# Fitting a nanobody to the strands of NapD

Let's begin with a glycine. It sits in a strand of our target, the bacterial chaperone NapD, and because it has no side chain, it leaves a low spot among the isoleucines and valines around it. Acidic residues lie farther out on the same face.

Here is the target: MPISGLVITFASQVEEHSAAIESLHEVPEIEIGNASGSKLAIVVDSADKRRDQQIWNMVRELPGVIDLAVAMVAFDEDNETAERESIRNLE

And here is the starting binder, a nanobody of 122 residues: QVQLQESGGGLVQPGGSLRLSCAASGFTFSPLAMYWVRQAPGEGREWVSTIRVKSGRTYYADSVKGRFTIARDNVKNTLYLLMDSLKSDDTAVYYCAAFTVSEEDFEFTEHWGQGTQVTVSS

Predicted structure:
């Protein structure tokens, strides 16, 4: 199963965005990882590409999020080939 | 600076067991996930199993469910793959991998070990 990683950039320190963090905790596919300054790393299950897009869109719309960078782990023949994306200028 | 080193591979008869180890060092941020991938001769790489480091959640490929167990020792920073009921189809080089963010720019990166050979033959 491929692993999708997202780096969320907030408008200010991660610790100042508790409502957004609580929203992330409510998504079973998400595991919250390390934070540094305004950036937060999360991982997302990549079992369903449509669900991945729904999650990415939800994260982009969280209050205080200004950028979302997406990365995936690619596996060869017996697994999906993941596309790497860099998503900039989130409102 | 990040190093992953697999060990524990070898020759085993069908129905046998092996435990693979992956010693990990040099991480500034703990990996978010660690996993095993295998590659049989002349084939592409096949994902085997994943563990989420913080929660401990585990995932397995259908081909190994019920036979293989992934585990991690957080104190030793060592990843394990316990393989039971081995079959000839399990013959492959097994690679350890880690998914983390870089210290320098906080971007996701993937680290791989050198691999350890597992051969299941009668």

We number sequentially along each chain, without an antibody scheme, so our glycine is the target's Gly5. Every structure and binding outcome here comes from computation, and none is measured. Each step makes one mutation in the best design so far, which we call the incumbent, and only an improvement is carried forward.

## Threonine 50 to valine

Threonine 50 to valine: predicted binding improves over the starting design. This CDR2 position rests against the target's Ile3 before and after. Valine has nearly the shape of threonine, with a methyl in place of the hydroxyl, which probably suits that greasy neighbour better. The binder's Arg52 also gains a hydrogen bond to the target's backbone at Glu29. We carry Val50 forward.

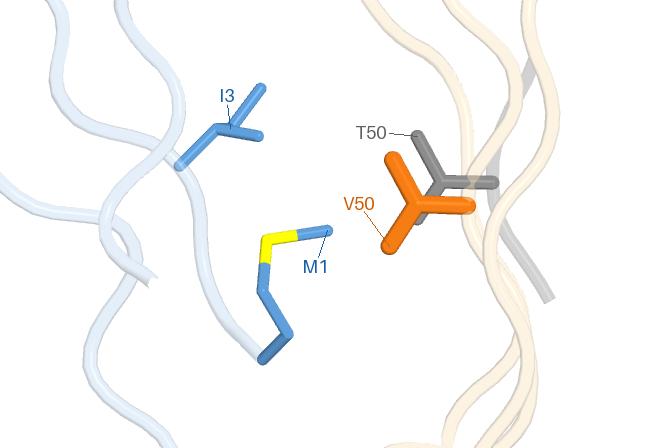
Threonine 50 to valine, with the old side chain in gray, the new one in orange, and the target's Met1 and Ile3 in blue. Each close-up shows one of several predicted models, with close polar atoms joined by dashes; the text follows the consensus of the predictions, so the two can differ.

## Glutamate 107 to aspartate

Changing glutamate 107 to aspartate is expected to lower binding. Neither side chain holds a steady contact with the target from this CDR3 position, so direct contacts don't explain the result. Next door, the binder's Phe108 loses the target's Val43, which may mean the loop sits differently. Glu107 stays.

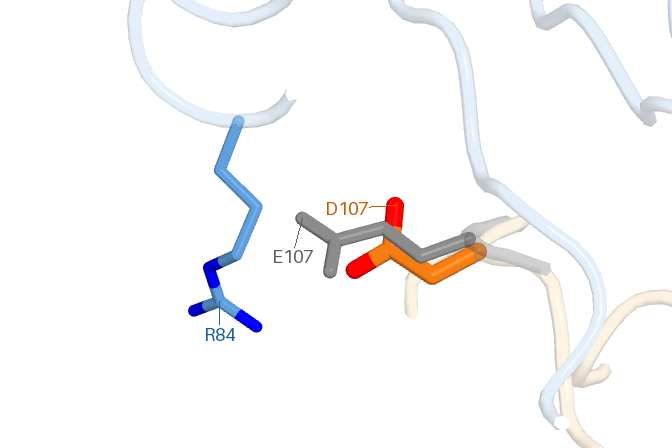
Glutamate 107 to aspartate, shown with the target's Arg84.

## Arginine 52 to isoleucine

With arginine 52 to isoleucine, modelled binding worsens. The CDR2 arginine forms salt bridges with the target's Glu31 and Asp45, besides its hydrogen bond to the Glu29 backbone. Isoleucine lies against the target's Glu31 and Val43 but makes none of those polar links, and the binder shifts. The likely cost is leaving these acids without their positive partner.

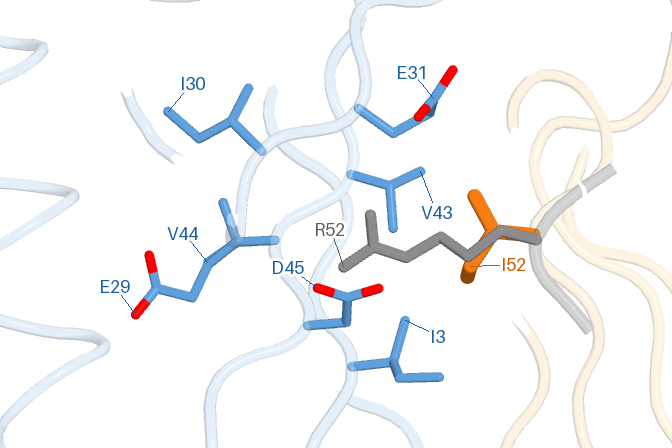
Arginine 52 to isoleucine, among target residues including Glu29, Glu31, Val43 and Asp45.

## Alanine 33 to valine

There is reason to expect that alanine 33 to valine makes binding neither stronger nor weaker. In CDR1, alanine only grazes the target's Ile3, whereas valine settles against both Ile3 and Val43. Meanwhile the binder's Leu32 loses the target's Ala41, so gain and loss may cancel. The incumbent stands.

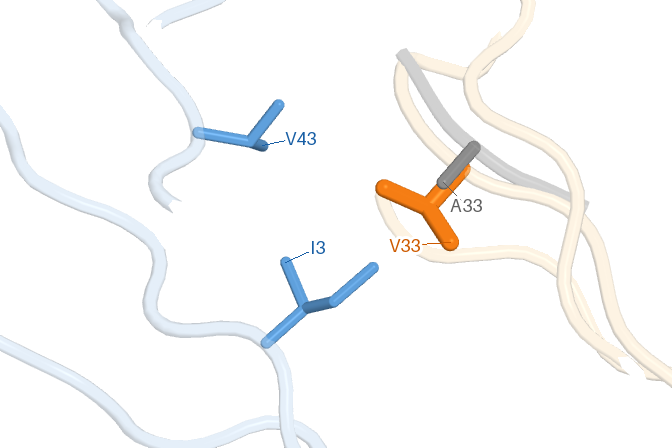
Alanine 33 to valine, with the target's Ile3 and Val43.

## Phenylalanine 29 to serine

The mutation phenylalanine 29 to serine is classed as reducing predicted affinity. The CDR1 ring lies against the target's Asn34, which little serine scarcely reaches. Some contacts form elsewhere, but the binder's Tyr35 gives up the target's Val73 and Phe75. Perhaps the ring helps to seat the rest of its loop.

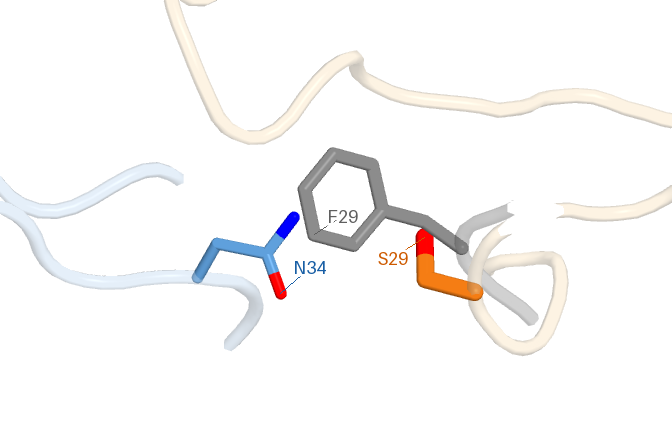
Phenylalanine 29 to serine near the target's Asn34, with the old binder laid onto the new pose.

## Phenylalanine 106 to tyrosine

Set against the incumbent, phenylalanine 106 to tyrosine comes out worse in the prediction. This CDR3 phenylalanine nestles among the target's Val7, Asn34, Ala35, Ser36, Lys39, Leu40 and Ala41. Tyrosine keeps only Val7, Ser36 and Lys39. All we have added is a hydroxyl, so it seems the niche cannot take a longer, more polar ring at the same depth.

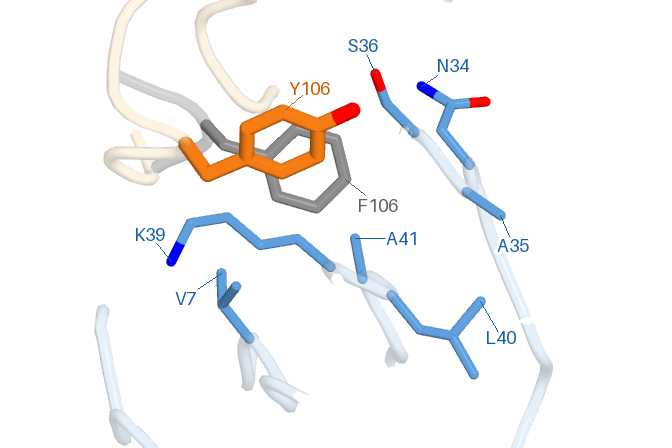
Phenylalanine 106 to tyrosine, with the target's Val7, Asn34 to Ser36, and Lys39 to Ala41.

## Lysine 54 to alanine

Lysine 54 to alanine: computed binding deteriorates versus the incumbent. From CDR2, lysine leans on the target's Glu31, bonds to it through the binder's main chain, and donates a hydrogen bond to the target's backbone at Ile32. Alanine preserves the Glu31 contacts but loses the Ile32 bond. That loss, or the missing positive charge beside an acid, could account for the drop.

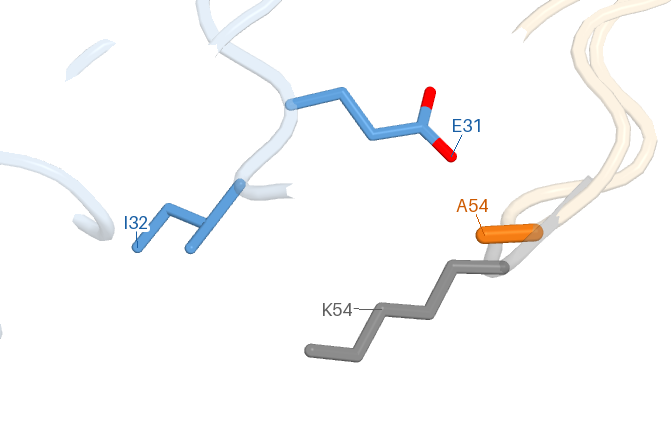
Lysine 54 to alanine, with the target's Glu31 and Ile32.

## Lysine 54 to aspartate

Changing lysine 54 to aspartate is predicted to lower binding sharply. No reliable arrangement of the complex emerges, so we have no new contacts to read. We can only infer that a negative charge is unwelcome where lysine meets the target's Glu31 and the backbone of Ile32.

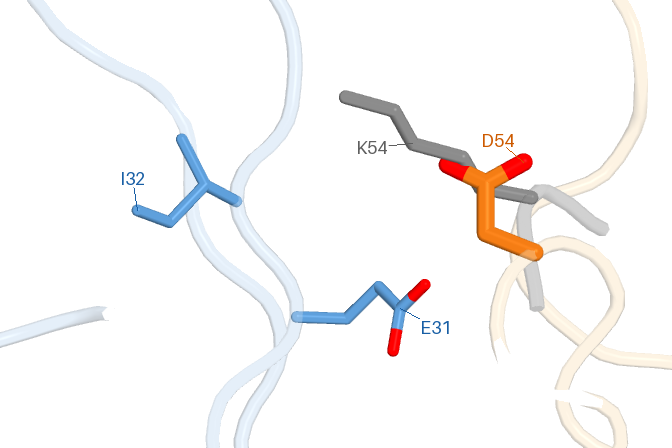
Lysine 54 to aspartate, with the target's Glu31 and Ile32.

## Lysine 54 to arginine

With lysine 54 to arginine, predicted binding holds. Arginine retains the contacts with the target's Glu31 and Ile32, and it also touches Gly33 and hydrogen bonds to its backbone. Notice that these additions bring no clear benefit. A long, positive side chain appears to be enough, and Lys54 stays.

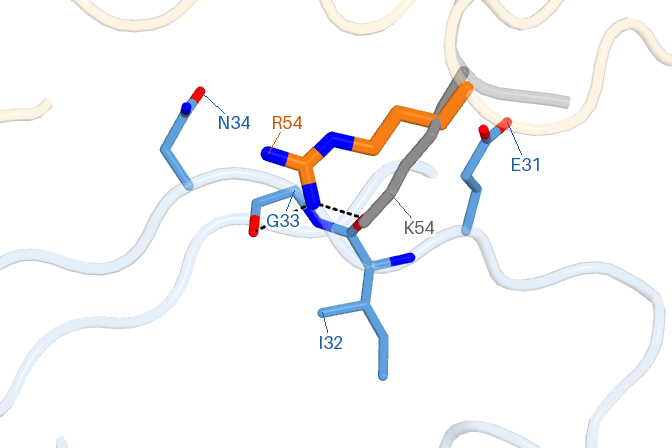
Lysine 54 to arginine, along the target's Glu31, Ile32, Gly33 and Asn34.

## Leucine 32 to isoleucine

We have reason to expect that leucine 32 to isoleucine leaves binding about as strong as before. This CDR1 leucine touches the target's Gly33, Ala41, Ile42 and Val43, and isoleucine keeps just Val43. But the binder moves, and its framework Trp47 picks up the target's Asp76, which may compensate. The incumbent remains.

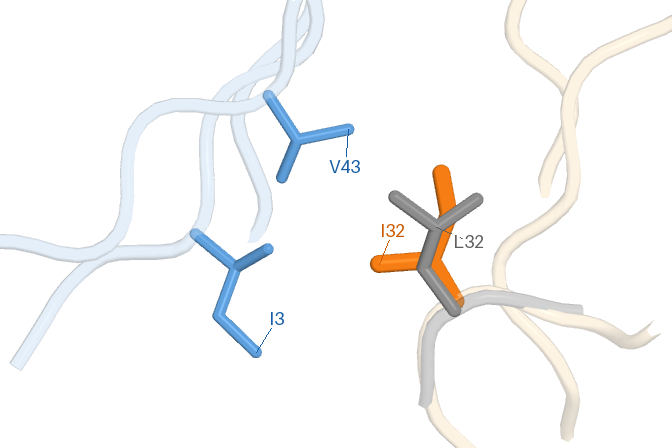
Leucine 32 to isoleucine near the target's Ile3 and Val43, with the old binder laid onto the new pose.

## Phenylalanine 99 to glycine

The prediction places phenylalanine 99 to glycine among the mutations that reduce affinity. Here we return to the target's Gly5, which this CDR3 ring covers along with Ile3, Val43, Ala71 and Val73. Glycine in the binder makes no lasting contact, presumably leaving that hydrophobic patch poorly filled.

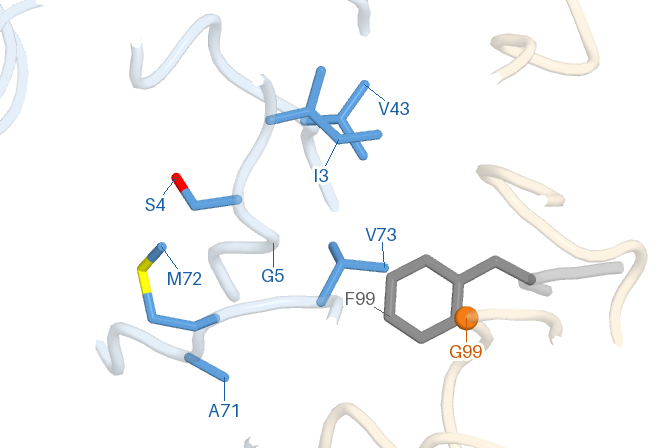
Phenylalanine 99 to glycine, among target residues including Ile3, Gly5, Val43, Ala71 and Val73.

## Phenylalanine 29 to arginine

Compared with the incumbent, phenylalanine 29 to arginine is computed to be far worse. Arginine still reaches the target's Asn34, yet the pose changes. The binder's Leu32 leaves the target's Ala41, and its Tyr35 leaves the target's Val73 and Phe75. Reaching Asn34 is apparently not sufficient, and the shape or neutrality of the ring may matter.

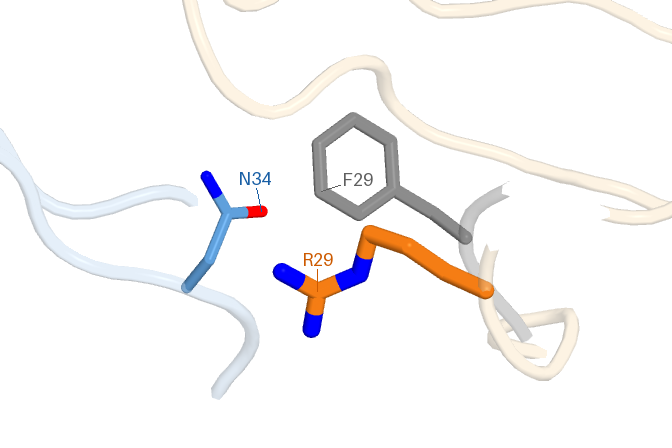
Phenylalanine 29 to arginine near the target's Asn34, with the old binder laid onto the new pose.

## Arginine 52 to proline

Arginine 52 to proline: predicted binding deteriorates severely versus the incumbent. The binder cannot be placed with confidence, so the explanation is an inference. Proline removes the charge that pairs with the target's Glu31 and Asp45, as isoleucine does, and its constrained backbone may distort CDR2 as well.

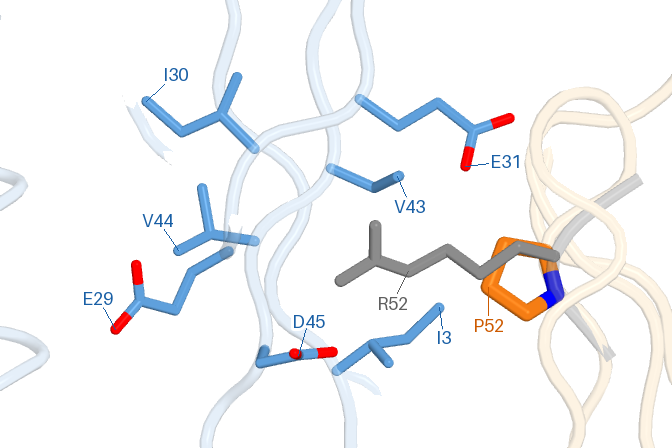
Arginine 52 to proline, laid onto the earlier design's pose, near target residues including Glu29, Glu31 and Asp45.

## Phenylalanine 99 to tyrosine

Changing phenylalanine 99 to tyrosine is expected to lower binding greatly. The modelled complex is too uncertain to give us contacts. Phenylalanine's surroundings near the target's Gly5 are nonpolar, and a hydroxyl there might find neither room nor a partner. In these predictions, adding one oxygen costs more than removing the whole ring.

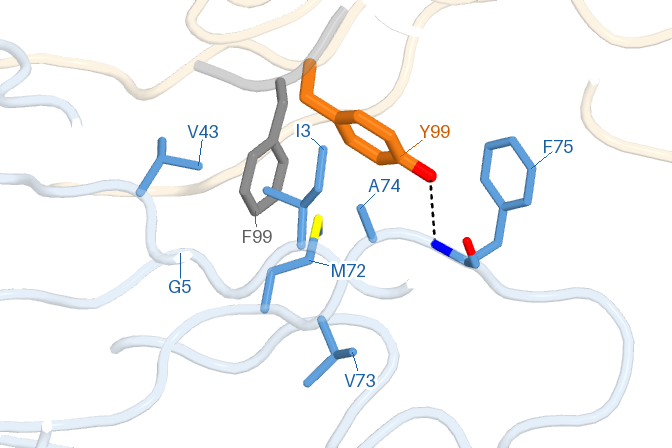
Phenylalanine 99 to tyrosine, with the target's Ile3, Gly5, Val43 and Met72 to Phe75.

## Phenylalanine 108 to tryptophan

With phenylalanine 108 to tryptophan, computed binding worsens. This CDR3 ring spans the target's Gly5, Leu6, Val7, Ala41, Val43 and Ala71. Tryptophan trades Val7 for Ile42 and adds a hydrogen bond to the Leu6 backbone. Elsewhere, the binder's Leu32 and Lys54 lose packing, so the larger ring may disturb more than its new bond repays.

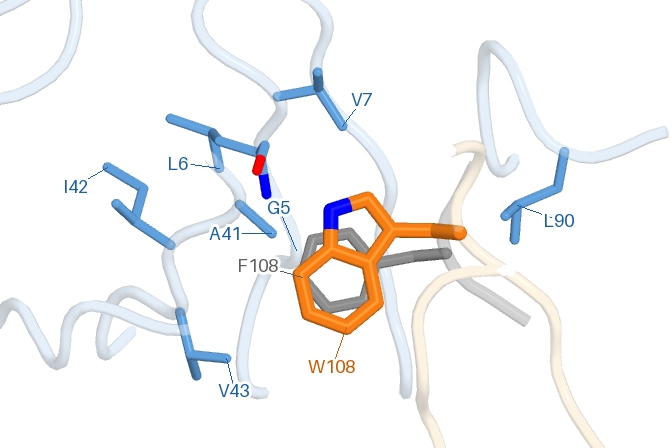
Phenylalanine 108 to tryptophan, among target residues including Gly5 to Val7 and Ala41 to Val43.

## Arginine 52 to lysine

There is reason to expect that arginine 52 to lysine neither strengthens nor weakens binding. Lysine drops the hydrogen bond to the target's Glu29 backbone but preserves the salt bridges with Glu31 and Asp45. Put that beside isoleucine and proline, and positive charge looks like the main requirement. We keep Arg52.

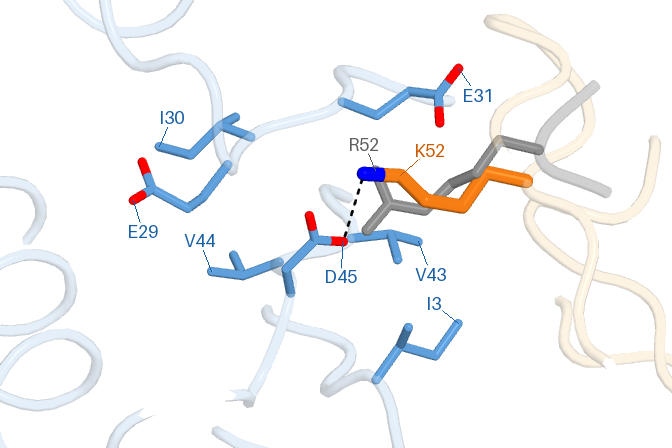
Arginine 52 to lysine, among target residues including Glu29, Glu31 and Asp45.

## Leucine 32 to tyrosine

The mutation leucine 32 to tyrosine is classed as enhancing predicted affinity. Tyrosine stays on the target's Gly33 and Val43, lets go of Ala41 and Ile42, and hydrogen bonds to both the backbone and the side chain of Asn34. This hydroxyl has partners available, which plausibly outweighs the hydrogen bonds lost by the binder's Arg52, Lys54 and Ser55. Tyr32 joins Val50 in the incumbent.

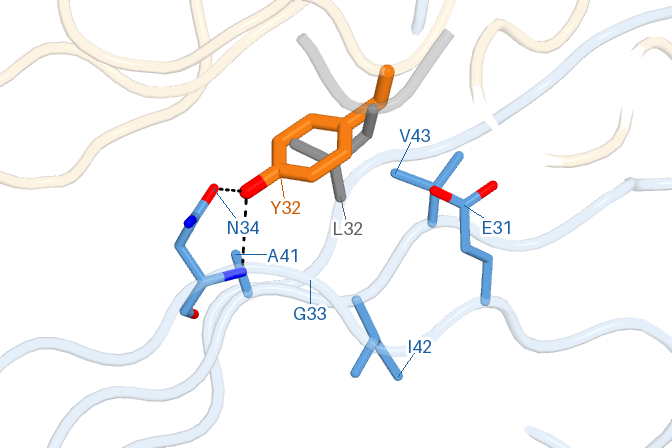
Leucine 32 to tyrosine, among target residues including Gly33, Asn34 and Val43.

## Phenylalanine 29 to leucine

Against the new incumbent, phenylalanine 29 to leucine is predicted to be far worse. Leucine only brushes the target's Asn34, the pose shifts, and the binder's Tyr32 loses its bond to that asparagine's side chain. Small, charged and aliphatic replacements have each fallen short, which suggests that the flat aromatic ring itself matters.

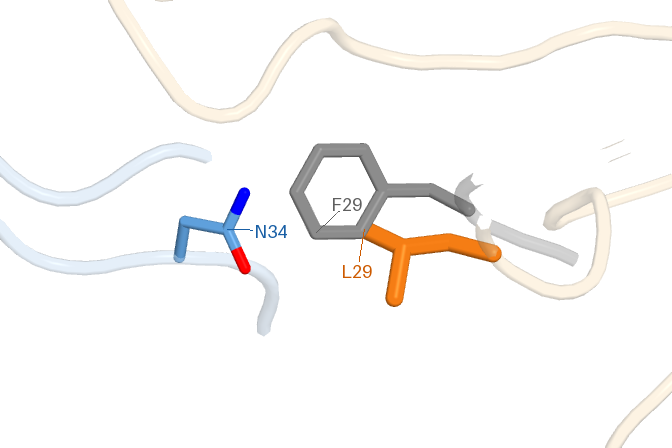
Phenylalanine 29 to leucine near the target's Asn34, with the old binder laid onto the new pose.

## Alanine 33 to valine, beside Tyr32

Alanine 33 to valine: predicted binding improves over the incumbent. Valine again turns a glancing touch on the target's Ile3 into real packing, although the binder's Phe108 loses the target's Ala71. Why does a previously neutral mutation help now? The only sequence difference is the binder's residue 32. Earlier, valine costs Leu32 its contact with the target's Ala41, and Tyr32 has no such contact to lose, which may be the reason. We keep Val33.

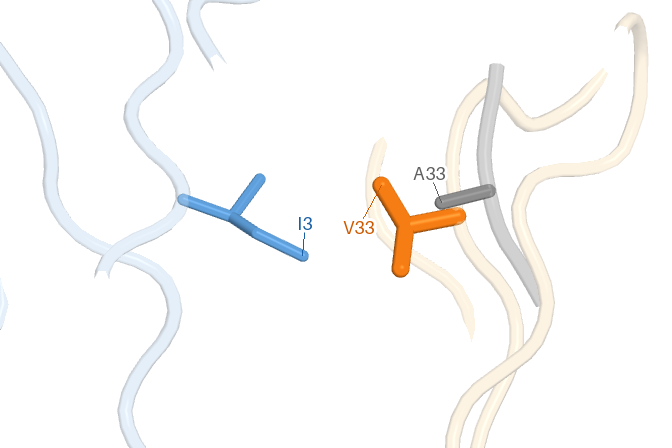
Alanine 33 to valine, with the target's Ile3.

## Val50, Tyr32 and Val33 together

The best design of the series combines threonine 50 to valine, leucine 32 to tyrosine and alanine 33 to valine. It is predicted to bind far better than the start, and its interface is modelled with confidence.

Here is its sequence: QVQLQESGGGLVQPGGSLRLSCAASGFTFSPYVMYWVRQAPGEGREWVSVIRVKSGRTYYADSVKGRFTIARDNVKNTLYLLMDSLKSDDTAVYYCAAFTVSEEDFEFTEHWGQGTQVTVSS

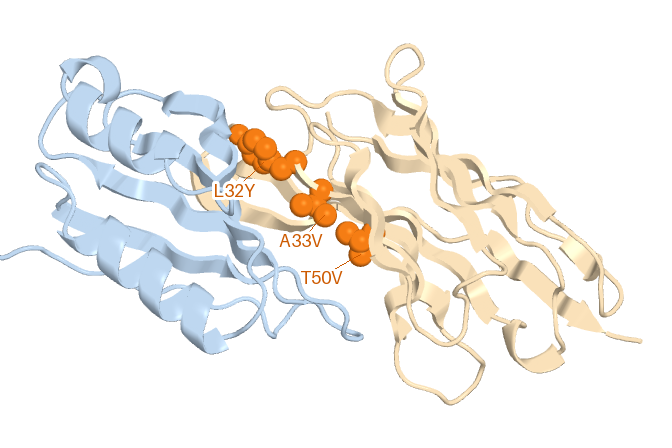
The whole final complex, with the target in pale blue, the binder in pale orange, and the side chains that differ from the start as orange spheres.

So what does NapD want from a binder? The predictions favor phenylalanines in CDR3, with Phe99 and Phe108 over the target's Gly5 and its hydrophobic neighbours, and Phe106 in the niche by the target's Val7 and Ala41. They prefer glutamate to aspartate at binder position 107, which in the final model forms a salt bridge with the target's Arg84.

In CDR1, they favor Phe29 lying against the target's Asn34, Tyr32 hydrogen bonding to that same residue, and, with the tyrosine present, Val33 on the target's Ile3. In CDR2, they favor nonpolar valine at position 50, which ends up against the target's Phe75. They also favor long, positive side chains at binder positions 52 and 54, both by the target's Glu31 and the former reaching Asp45, with lysine and arginine serving about equally.

What they disfavor in the binder is losing those positive charges, above all to proline at 52 or aspartate at 54, and removing the rings at 29 or 99. They also disfavor enlarging the CDR3 rings, whether to tyrosine at 99 or 106 or to tryptophan at 108. On this surface, a new tyrosine is predicted to pay where the target offers it hydrogen bonds.